Designing a nanobody against RaiA, swap by swap

The target is the bacterial ribosome-associated translation inhibitor RaiA: MKVTLTTRHFEPTQALKERIDKKLGRLDKFGRIDHLEIILELDGRIRKAELIAKLRHEVLTAKGEDHNIYNAFLIAYRKLEHQLRNYEERITSHHK

The starting nanobody, numbered sequentially along its chain, is: QVQLQESGGGLVQPGGSLRLSCAASGRTDSYYAAGWFRQAPGKGREFVASILRYVPLTDYTDSVKGRFTISRDNAKNTMYLQMNNLKPEDTATYYCARFEDLYRRLDVNGPDHWGQGTQVTVSS

This is the structural model for those sequences.
């Protein structure tokens, strides 16, 4: 899985990058993502995260917002993980 | 267990370039980072470079900044060290390493797994 991290209007700390990296192993285990783009943004008092997962034939996206940038990332992460589980269940189904 | 194997060492003239590879085999489910260390004759093993598993966060010892570039190809389970503008003081045995614990430092006491080493010799 290739990863791109884009940040807007702030410099991410080394600690933030490390915490994010630690969470990505679980996404990579699905084996479906060719490229994950992570977009983090400060927008006034709101911290925004967007995850864009490029699969072979599809693109899955998830967004999160919070006053804390890592929490915004976690909100988007959990949504993406749920979408990946649903996607994997659909494509491995023998019913259709 | 993970097994690490370096390749790409050799003899090079000052100003030359080499690309080291570190192939990982076996199983490791939860490594945090990978890196390169080196040991010159009569000296201790020292940190050279490190890279996180997914996010492109790198770190380098000062003496190699701007000359060495660490990279990885997770699909091939391979890490690389591109060494440009090599100097005689870069002569050493180069080891690849993996860090499995987030709380370990990027010094010789940090890595949990080591490769066998590959010799890089920069002759004047």
């Amino acid at each position: 899985m290739k990863v791109t991290l884009t940040t807007r209007h702030f410099e991410p700390t080394q600690a933030l990058k490390e915490r994010i990296d630690k969470k990505l192993g679980r996404l990579d285990k699905f084996g479906r993502i060719d490229h994950l783009e992570i977009i983090l943004e400060l927008d006034g008092r709101i911290r925004k995260a967007e995850l864009i997962a490029k699969l072979r034939h599809e693109v899955l996206t998830a967004k999160g917002e919070d006053h804390n940038i890592y929490n915004a990332f976690l909100i988007a992460y959990r949504k993406l993980e749920h979408q990946l589980r649903n996607y994997e269940e659909r494509i491995t189904s023998h019913h259709k | 267990q993970v097994q690490l194997q370096e390749s790409g060492g050799g003899l090079v003239q000052p100003g030359g370039s080499l690309r080291l590879s570190c192939a990982a085999s076996g199983r490791t489910d939860s490594y945090y980072a990978a890196g390169w260390f080196r040991q010159a004759p009569g000296k201790g093993r020292e940190f050279v470079a490190s890279i996180l598993r997914y996010v492109p966060l790198t770190d380098y010892t000062d003496s190699v900044k701007g000359r060495f570039t660490i990279s990885r190809d997770n699909a091939k389970n391979t890490m690389y060290l591109q060494m440009n503008n090599l100097k005689p003081e870069d002569t050493a045995t180069y080891y690849c390493a993996r860090f499995e614990d987030l709380y370990r430092r990027l010094d010789v006491n940090g890595p949990d797994h080591w490769g066998q080493g590959t010799q890089v010799t920069v002759s004047s």

All structures and binding effects described here are computed predictions rather than experimental measurements.

Could the binder swap S30N weaken the predicted interaction with RaiA?

Result: Unlikely; it should stay similar. Neither serine nor asparagine at this CDR1 position keeps a lasting contact with the target. The starting design remains the baseline, the best design so far, on which each variant is built.

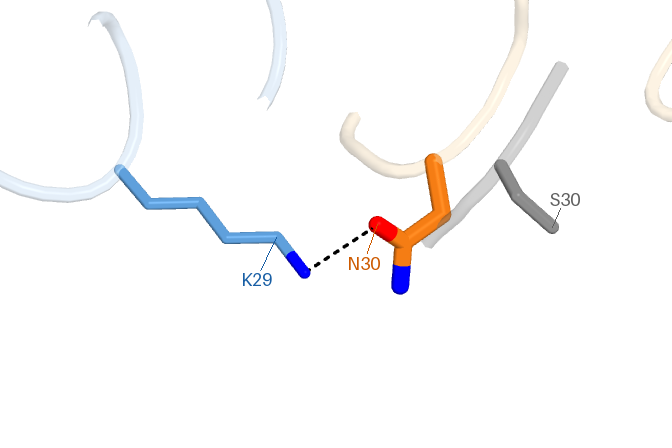
S30N near target K29, with the old side chain gray, the new one orange and the target blue. Only one of the repeated predictions is pictured each time, with dashes for its possible hydrogen bonds; the text goes by what most predictions agree on, which may be fewer bonds.

Is the variant with Y54M and V55Y predicted to bind more tightly or more loosely than the baseline?

Result: More loosely, in the model. In the baseline's CDR2, Y54 lies against target M1, V3, D21, L24, G25 and D28 and hydrogen-bonds to D28. Binder V55 rests on target K17 and D21, and both binder residues make backbone hydrogen bonds to D21. The variant cannot be placed reliably, and neither swap can be blamed alone. Both are dropped.

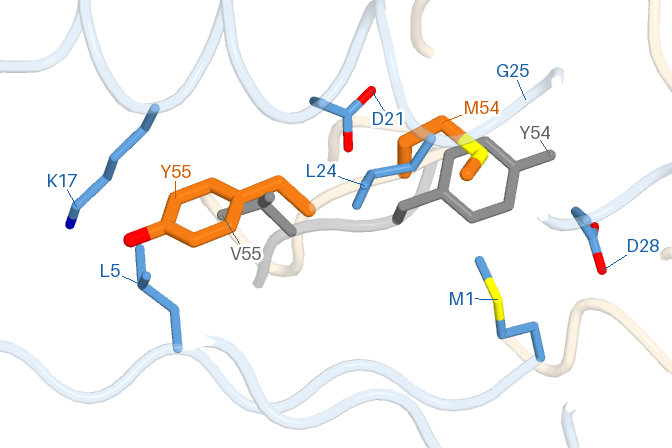
Y54M and V55Y overlaid on the baseline pose, with target residues including K17, D21, L24 and D28.

Does R53V enhance the modelled binding?

Result: No, predicted binding falls. Binder R53, in CDR2, only grazes target D21, so its contacts do little to explain the loss, and the variant's placement is uncertain. A positive charge may suit this acidic part of the helix. Arginine stays.

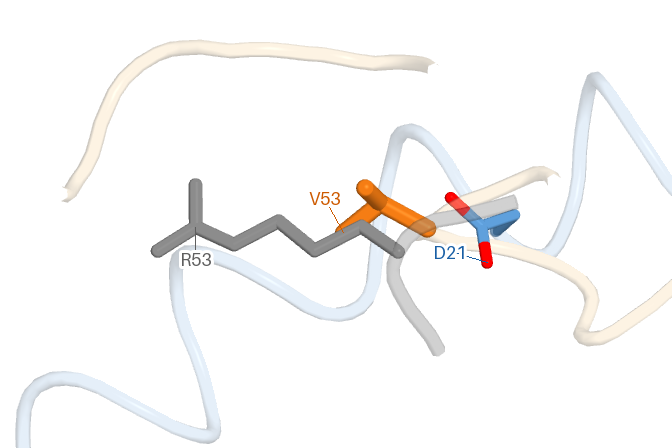
R53V overlaid on the baseline pose, beside target D21.

Is it fair to expect R53H to outperform the baseline?

Result: No, it is predicted to underperform. Again, no dependable binding arrangement emerges. Histidine is polar but shorter than arginine and mostly uncharged, which suggests that reach or charge matters here. The swap is discarded.

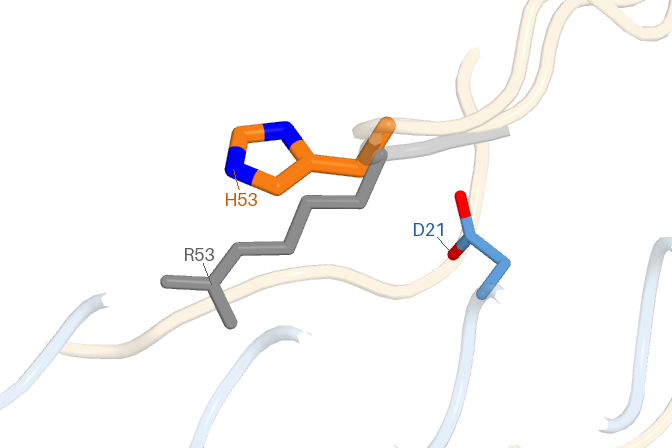
R53H beside target D21.

With Y54T and L102P, would the binder be expected to hold RaiA more firmly?

Result: No, less firmly, by prediction. Threonine lacks the broad ring of binder Y54, while proline replaces a CDR3 leucine that leans on target K22 and could distort the loop. Either may be responsible, and the modelled complex is too uncertain to tell. Neither is kept.

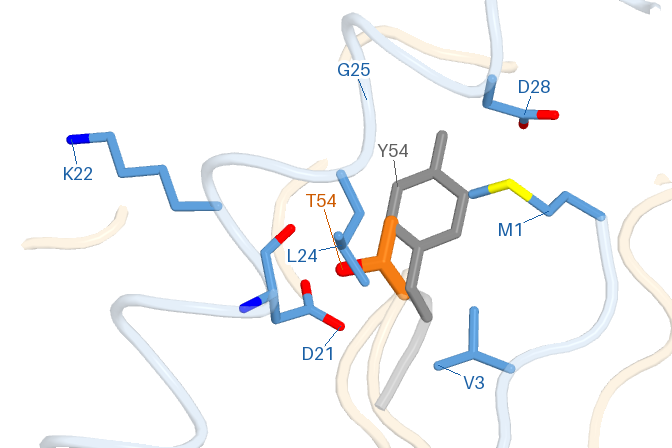
Y54T overlaid on the baseline pose, with target residues including V3, D21, L24 and D28.

What does Y54R do to the computed strength of the complex?

Result: It weakens the modelled complex. This variant changes position 54 alone, and it has no trustworthy placement. Arginine could in principle pair with target D21 or D28, but it probably fits the nonpolar patch around target V3 and L24 less well than a flat ring. Tyrosine stays.

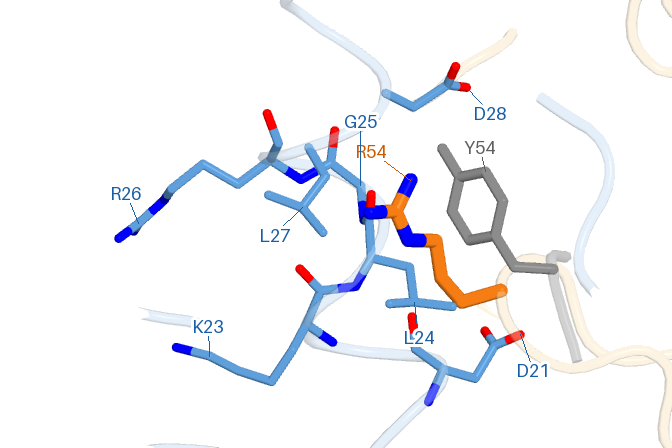
Y54R overlaid on the baseline pose, with target residues including D21, L24, G25 and D28.

Could P56D weaken the predicted interaction?

Result: Unlikely; it is expected to strengthen it. The CDR2 proline only brushes target V3, and the aspartate only brushes target K17. Nearby, binder R53 gains a salt bridge to target D28. The benefit looks indirect, perhaps because removing proline lets the loop settle differently. P56D joins the baseline.

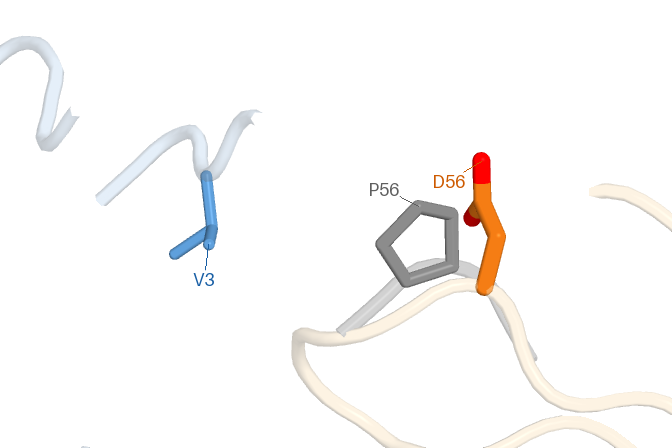
P56D beside target V3.

Relative to this baseline, is the D56S variant modelled as a tighter or a looser binder?

Result: Neither; predicted affinity is about the same. Serine also just skims target K17. Salt bridges from binder R53 to target D28 and from binder R104 to target E18 disappear at no clear cost, so the earlier gain may owe more to losing proline than to any charge pair. D56 is retained.

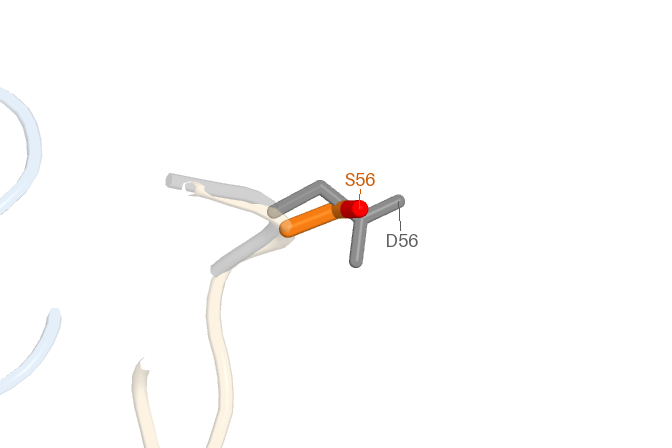
D56S, with no target residue close enough to draw.

Do L106K and D107S together enhance the modelled binding?

Result: Yes, predicted binding improves greatly. Neither CDR3 position keeps a contact with RaiA, before or after. However, binder R105 gains a salt bridge to target E18, and binder L102 now rests against E18 too. Binder L57 loses its packing there, binder R104 its salt bridge there, and binder R53 its bridge to target D28. The loop may be rearranging, though neither swap can be credited alone. Both are carried forward.

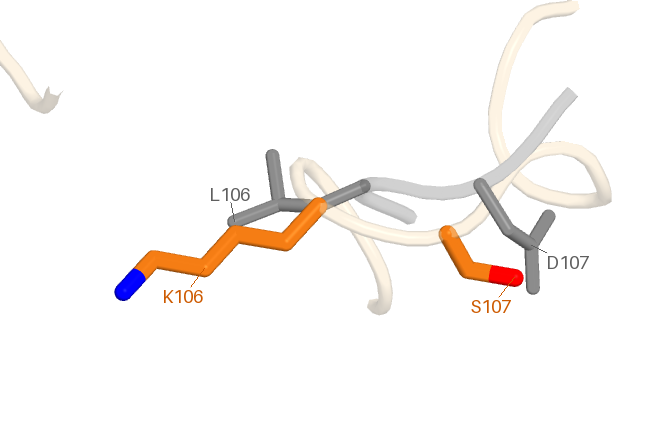
L106K and D107S, with no target residue close enough to draw.

Is it fair to expect the variant with Y54A and L102Q to outperform the baseline?

Result: No, it is predicted to bind far more weakly. Alanine removes the ring and hydroxyl of binder Y54, and glutamine puts a polar group where leucine lies against target E18 and K22. Lost packing is a plausible cause, but the variant has no reliable placement and the two effects cannot be separated. The baseline stands.

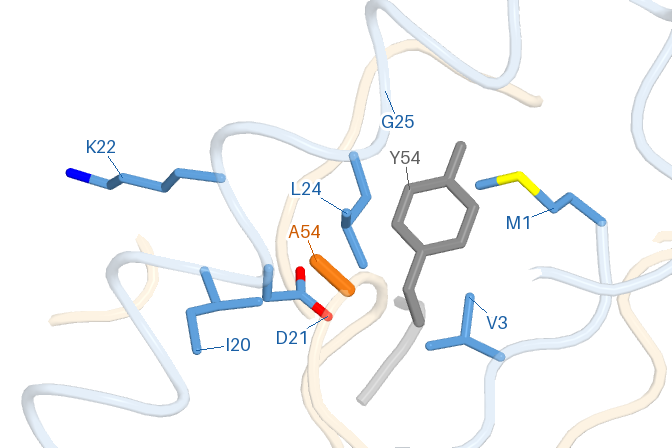
Y54A overlaid on the baseline pose, with target residues including M1, V3, D21 and L24.

With R105Y, would the modelled binder hold on more firmly?

Result: No, its predicted hold is weaker. The salt bridge from this CDR3 arginine to target E18 becomes a hydrogen bond from tyrosine. A neutral partner is probably a poorer match for the glutamate's negative charge, so R105 stays.

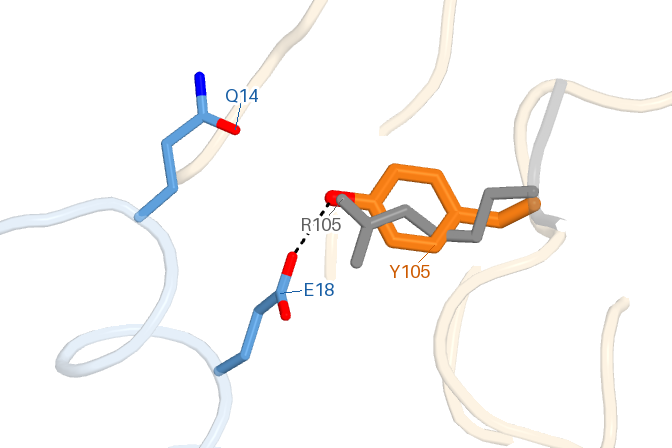
R105Y with target Q14 and E18.

What does Y32E do to the computed strength of the complex?

Result: It is predicted to strengthen it. The CDR1 tyrosine sits against target K22, and glutamate keeps that contact while adding a salt bridge. Binder Y103 also settles against target E18 and K22, and binder R53 regains its bridge to target D28. Charge pairing may help, as may the room left by the ring. Y32E enters the baseline.

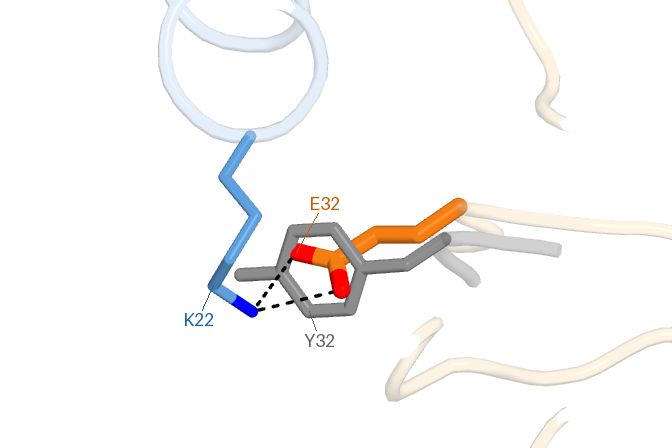
Y32E beside target K22.

Could L102R weaken the predicted interaction?

Result: Yes, the model suggests it does. Leucine lies against target E18 and K22, whereas arginine lies against D21 and K22 and forms a salt bridge to D21. Binder L57 gains packing with target E18, but binder R105 loses its own, and binder Y103 comes away from target K22. The new bridge apparently does not repay the disturbed CDR3 packing. Leucine stays.

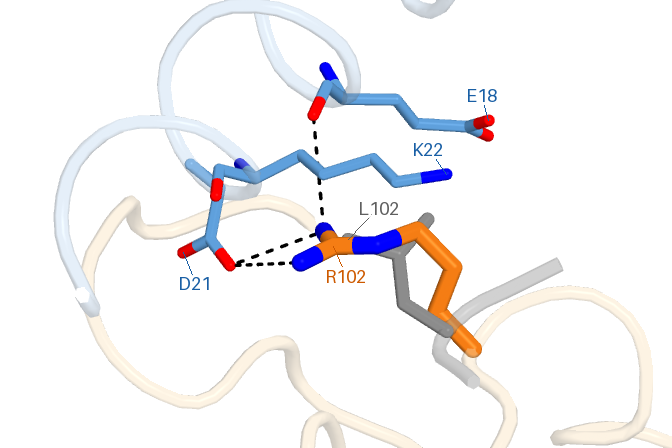
L102R with target E18, D21 and K22.

Is the A34M variant predicted to be a tighter or a looser binder than the baseline?

Result: Neither; computed affinity roughly matches the baseline's. This CDR1 position has no persistent target contact as either alanine or the larger methionine. The swap is not adopted.

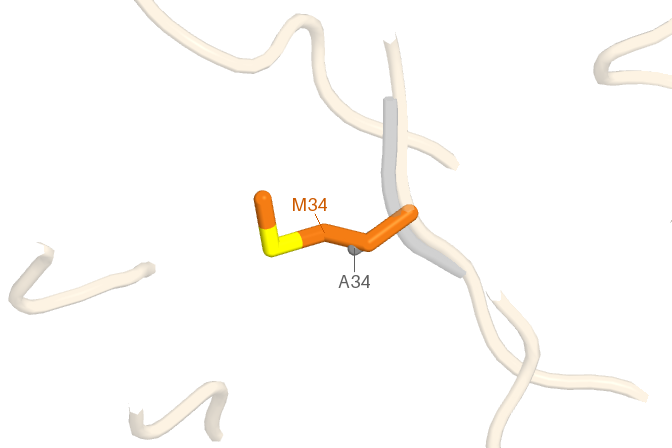
A34M, with no target residue close enough to draw.

Does L57K enhance the modelled binding?

Result: No, predicted binding drops sharply. This CDR2 leucine nestles against target Q14 and K17. Lysine would replace a nonpolar contact with a positive charge beside another lysine, so repulsion is plausible, although the variant's position is too uncertain to confirm it. L57 is kept.

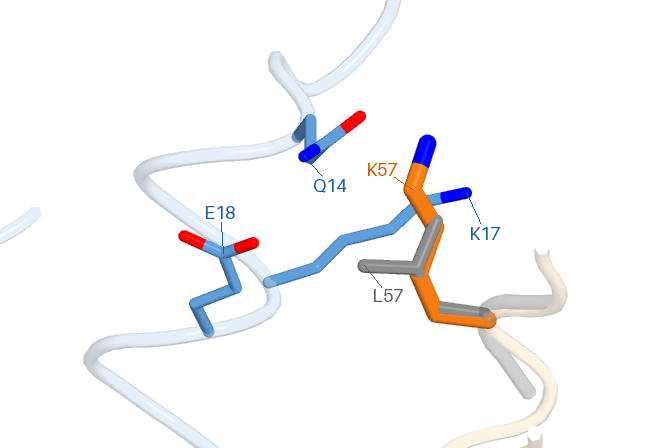
L57K overlaid on the baseline pose, with target Q14, K17 and E18.

Is it fair to expect E32G to outperform the baseline?

Result: No, predicted performance is on par. Glycine gives up the packing and salt bridge with target K22 and only grazes target D21. The bridge therefore seems dispensable, and Y32E may help mainly by removing the bulky tyrosine. E32 remains.

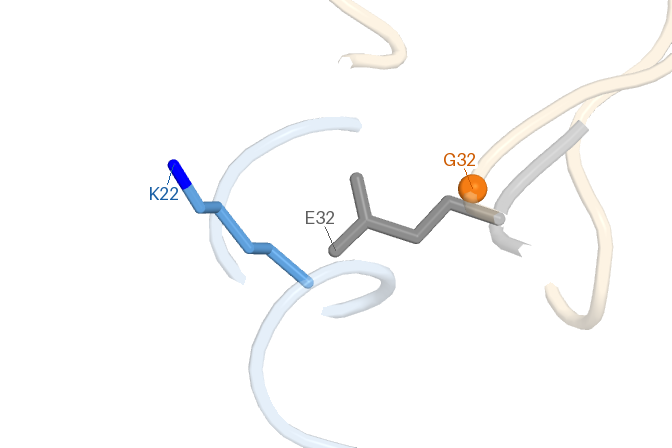
E32G beside target K22.

With L102E, would the binder be expected to hold RaiA more firmly?

Result: No, less firmly, in the model. Glutamate still lies against target E18 but loses target K22 and brings a negative charge close to target D21. Binder L57 gains packing with target E18, apparently too little to compensate. Since both charges fare worse here, a nonpolar side chain probably fits best. The swap is dropped.

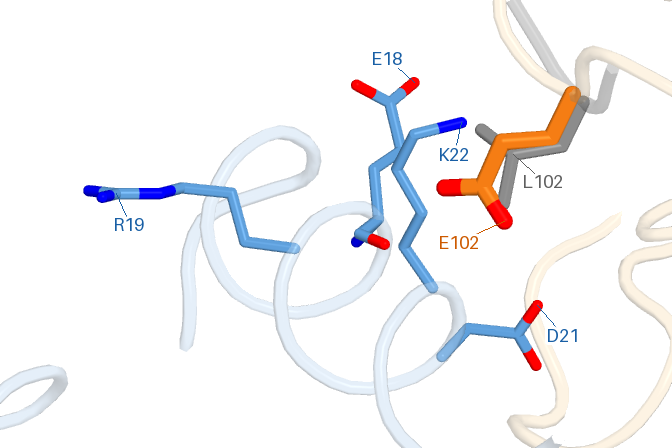
L102E with target E18, R19, D21 and K22.

The best design overall carries Y32E, P56D, L106K and D107S. It is predicted to bind far better than the start, with a confidently modelled interface. Its sequence is: QVQLQESGGGLVQPGGSLRLSCAASGRTDSYEAAGWFRQAPGKGREFVASILRYVDLTDYTDSVKGRFTISRDNAKNTMYLQMNNLKPEDTATYYCARFEDLYRRKSVNGPDHWGQGTQVTVSS

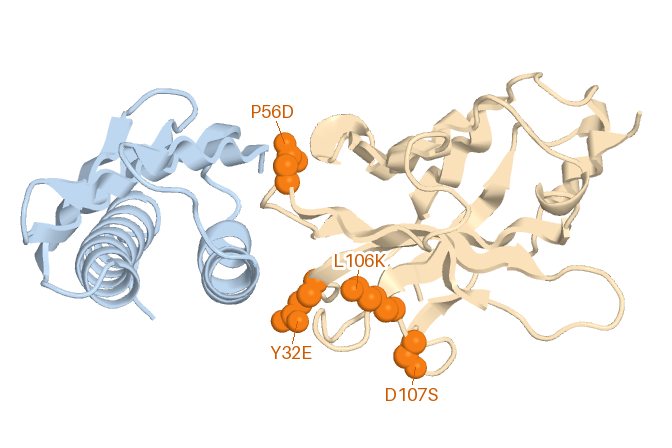
The final complex, with RaiA pale blue, the binder pale orange and the side chains that differ from the start as orange spheres.

The predictions favor a binder that covers RaiA's helical surface from Q14 to D28 with nonpolar side chains and places complementary charges around them. In CDR2, that means aromatic Y54 over the patch around target V3, L24 and G25, a long, positive R53, and nonpolar L57 against target Q14 and K17. Binder L52 and V55 add packing around target D21, though neither is tested alone.

In CDR3, the predictions favor leucine at 102, against target E18 and K22, and arginine at 105, paired with E18. They also favor K106 with S107, a pair that seems to act indirectly. Binder Y103 adds packing, binder D101 bridges to target K22, and framework N74 hydrogen-bonds to the backbone of target M1, but their importance is untested. Binder positions 32 and 56 are more forgiving, accepting glutamate or glycine and aspartate or serine, respectively.

On this predicted evidence, a binder should avoid tyrosine at 32, proline at 56, lysine at 57, either charge at 102, and the loss of R53, Y54 or R105. An extra salt bridge is unlikely to be worth having if it disrupts the packing around it.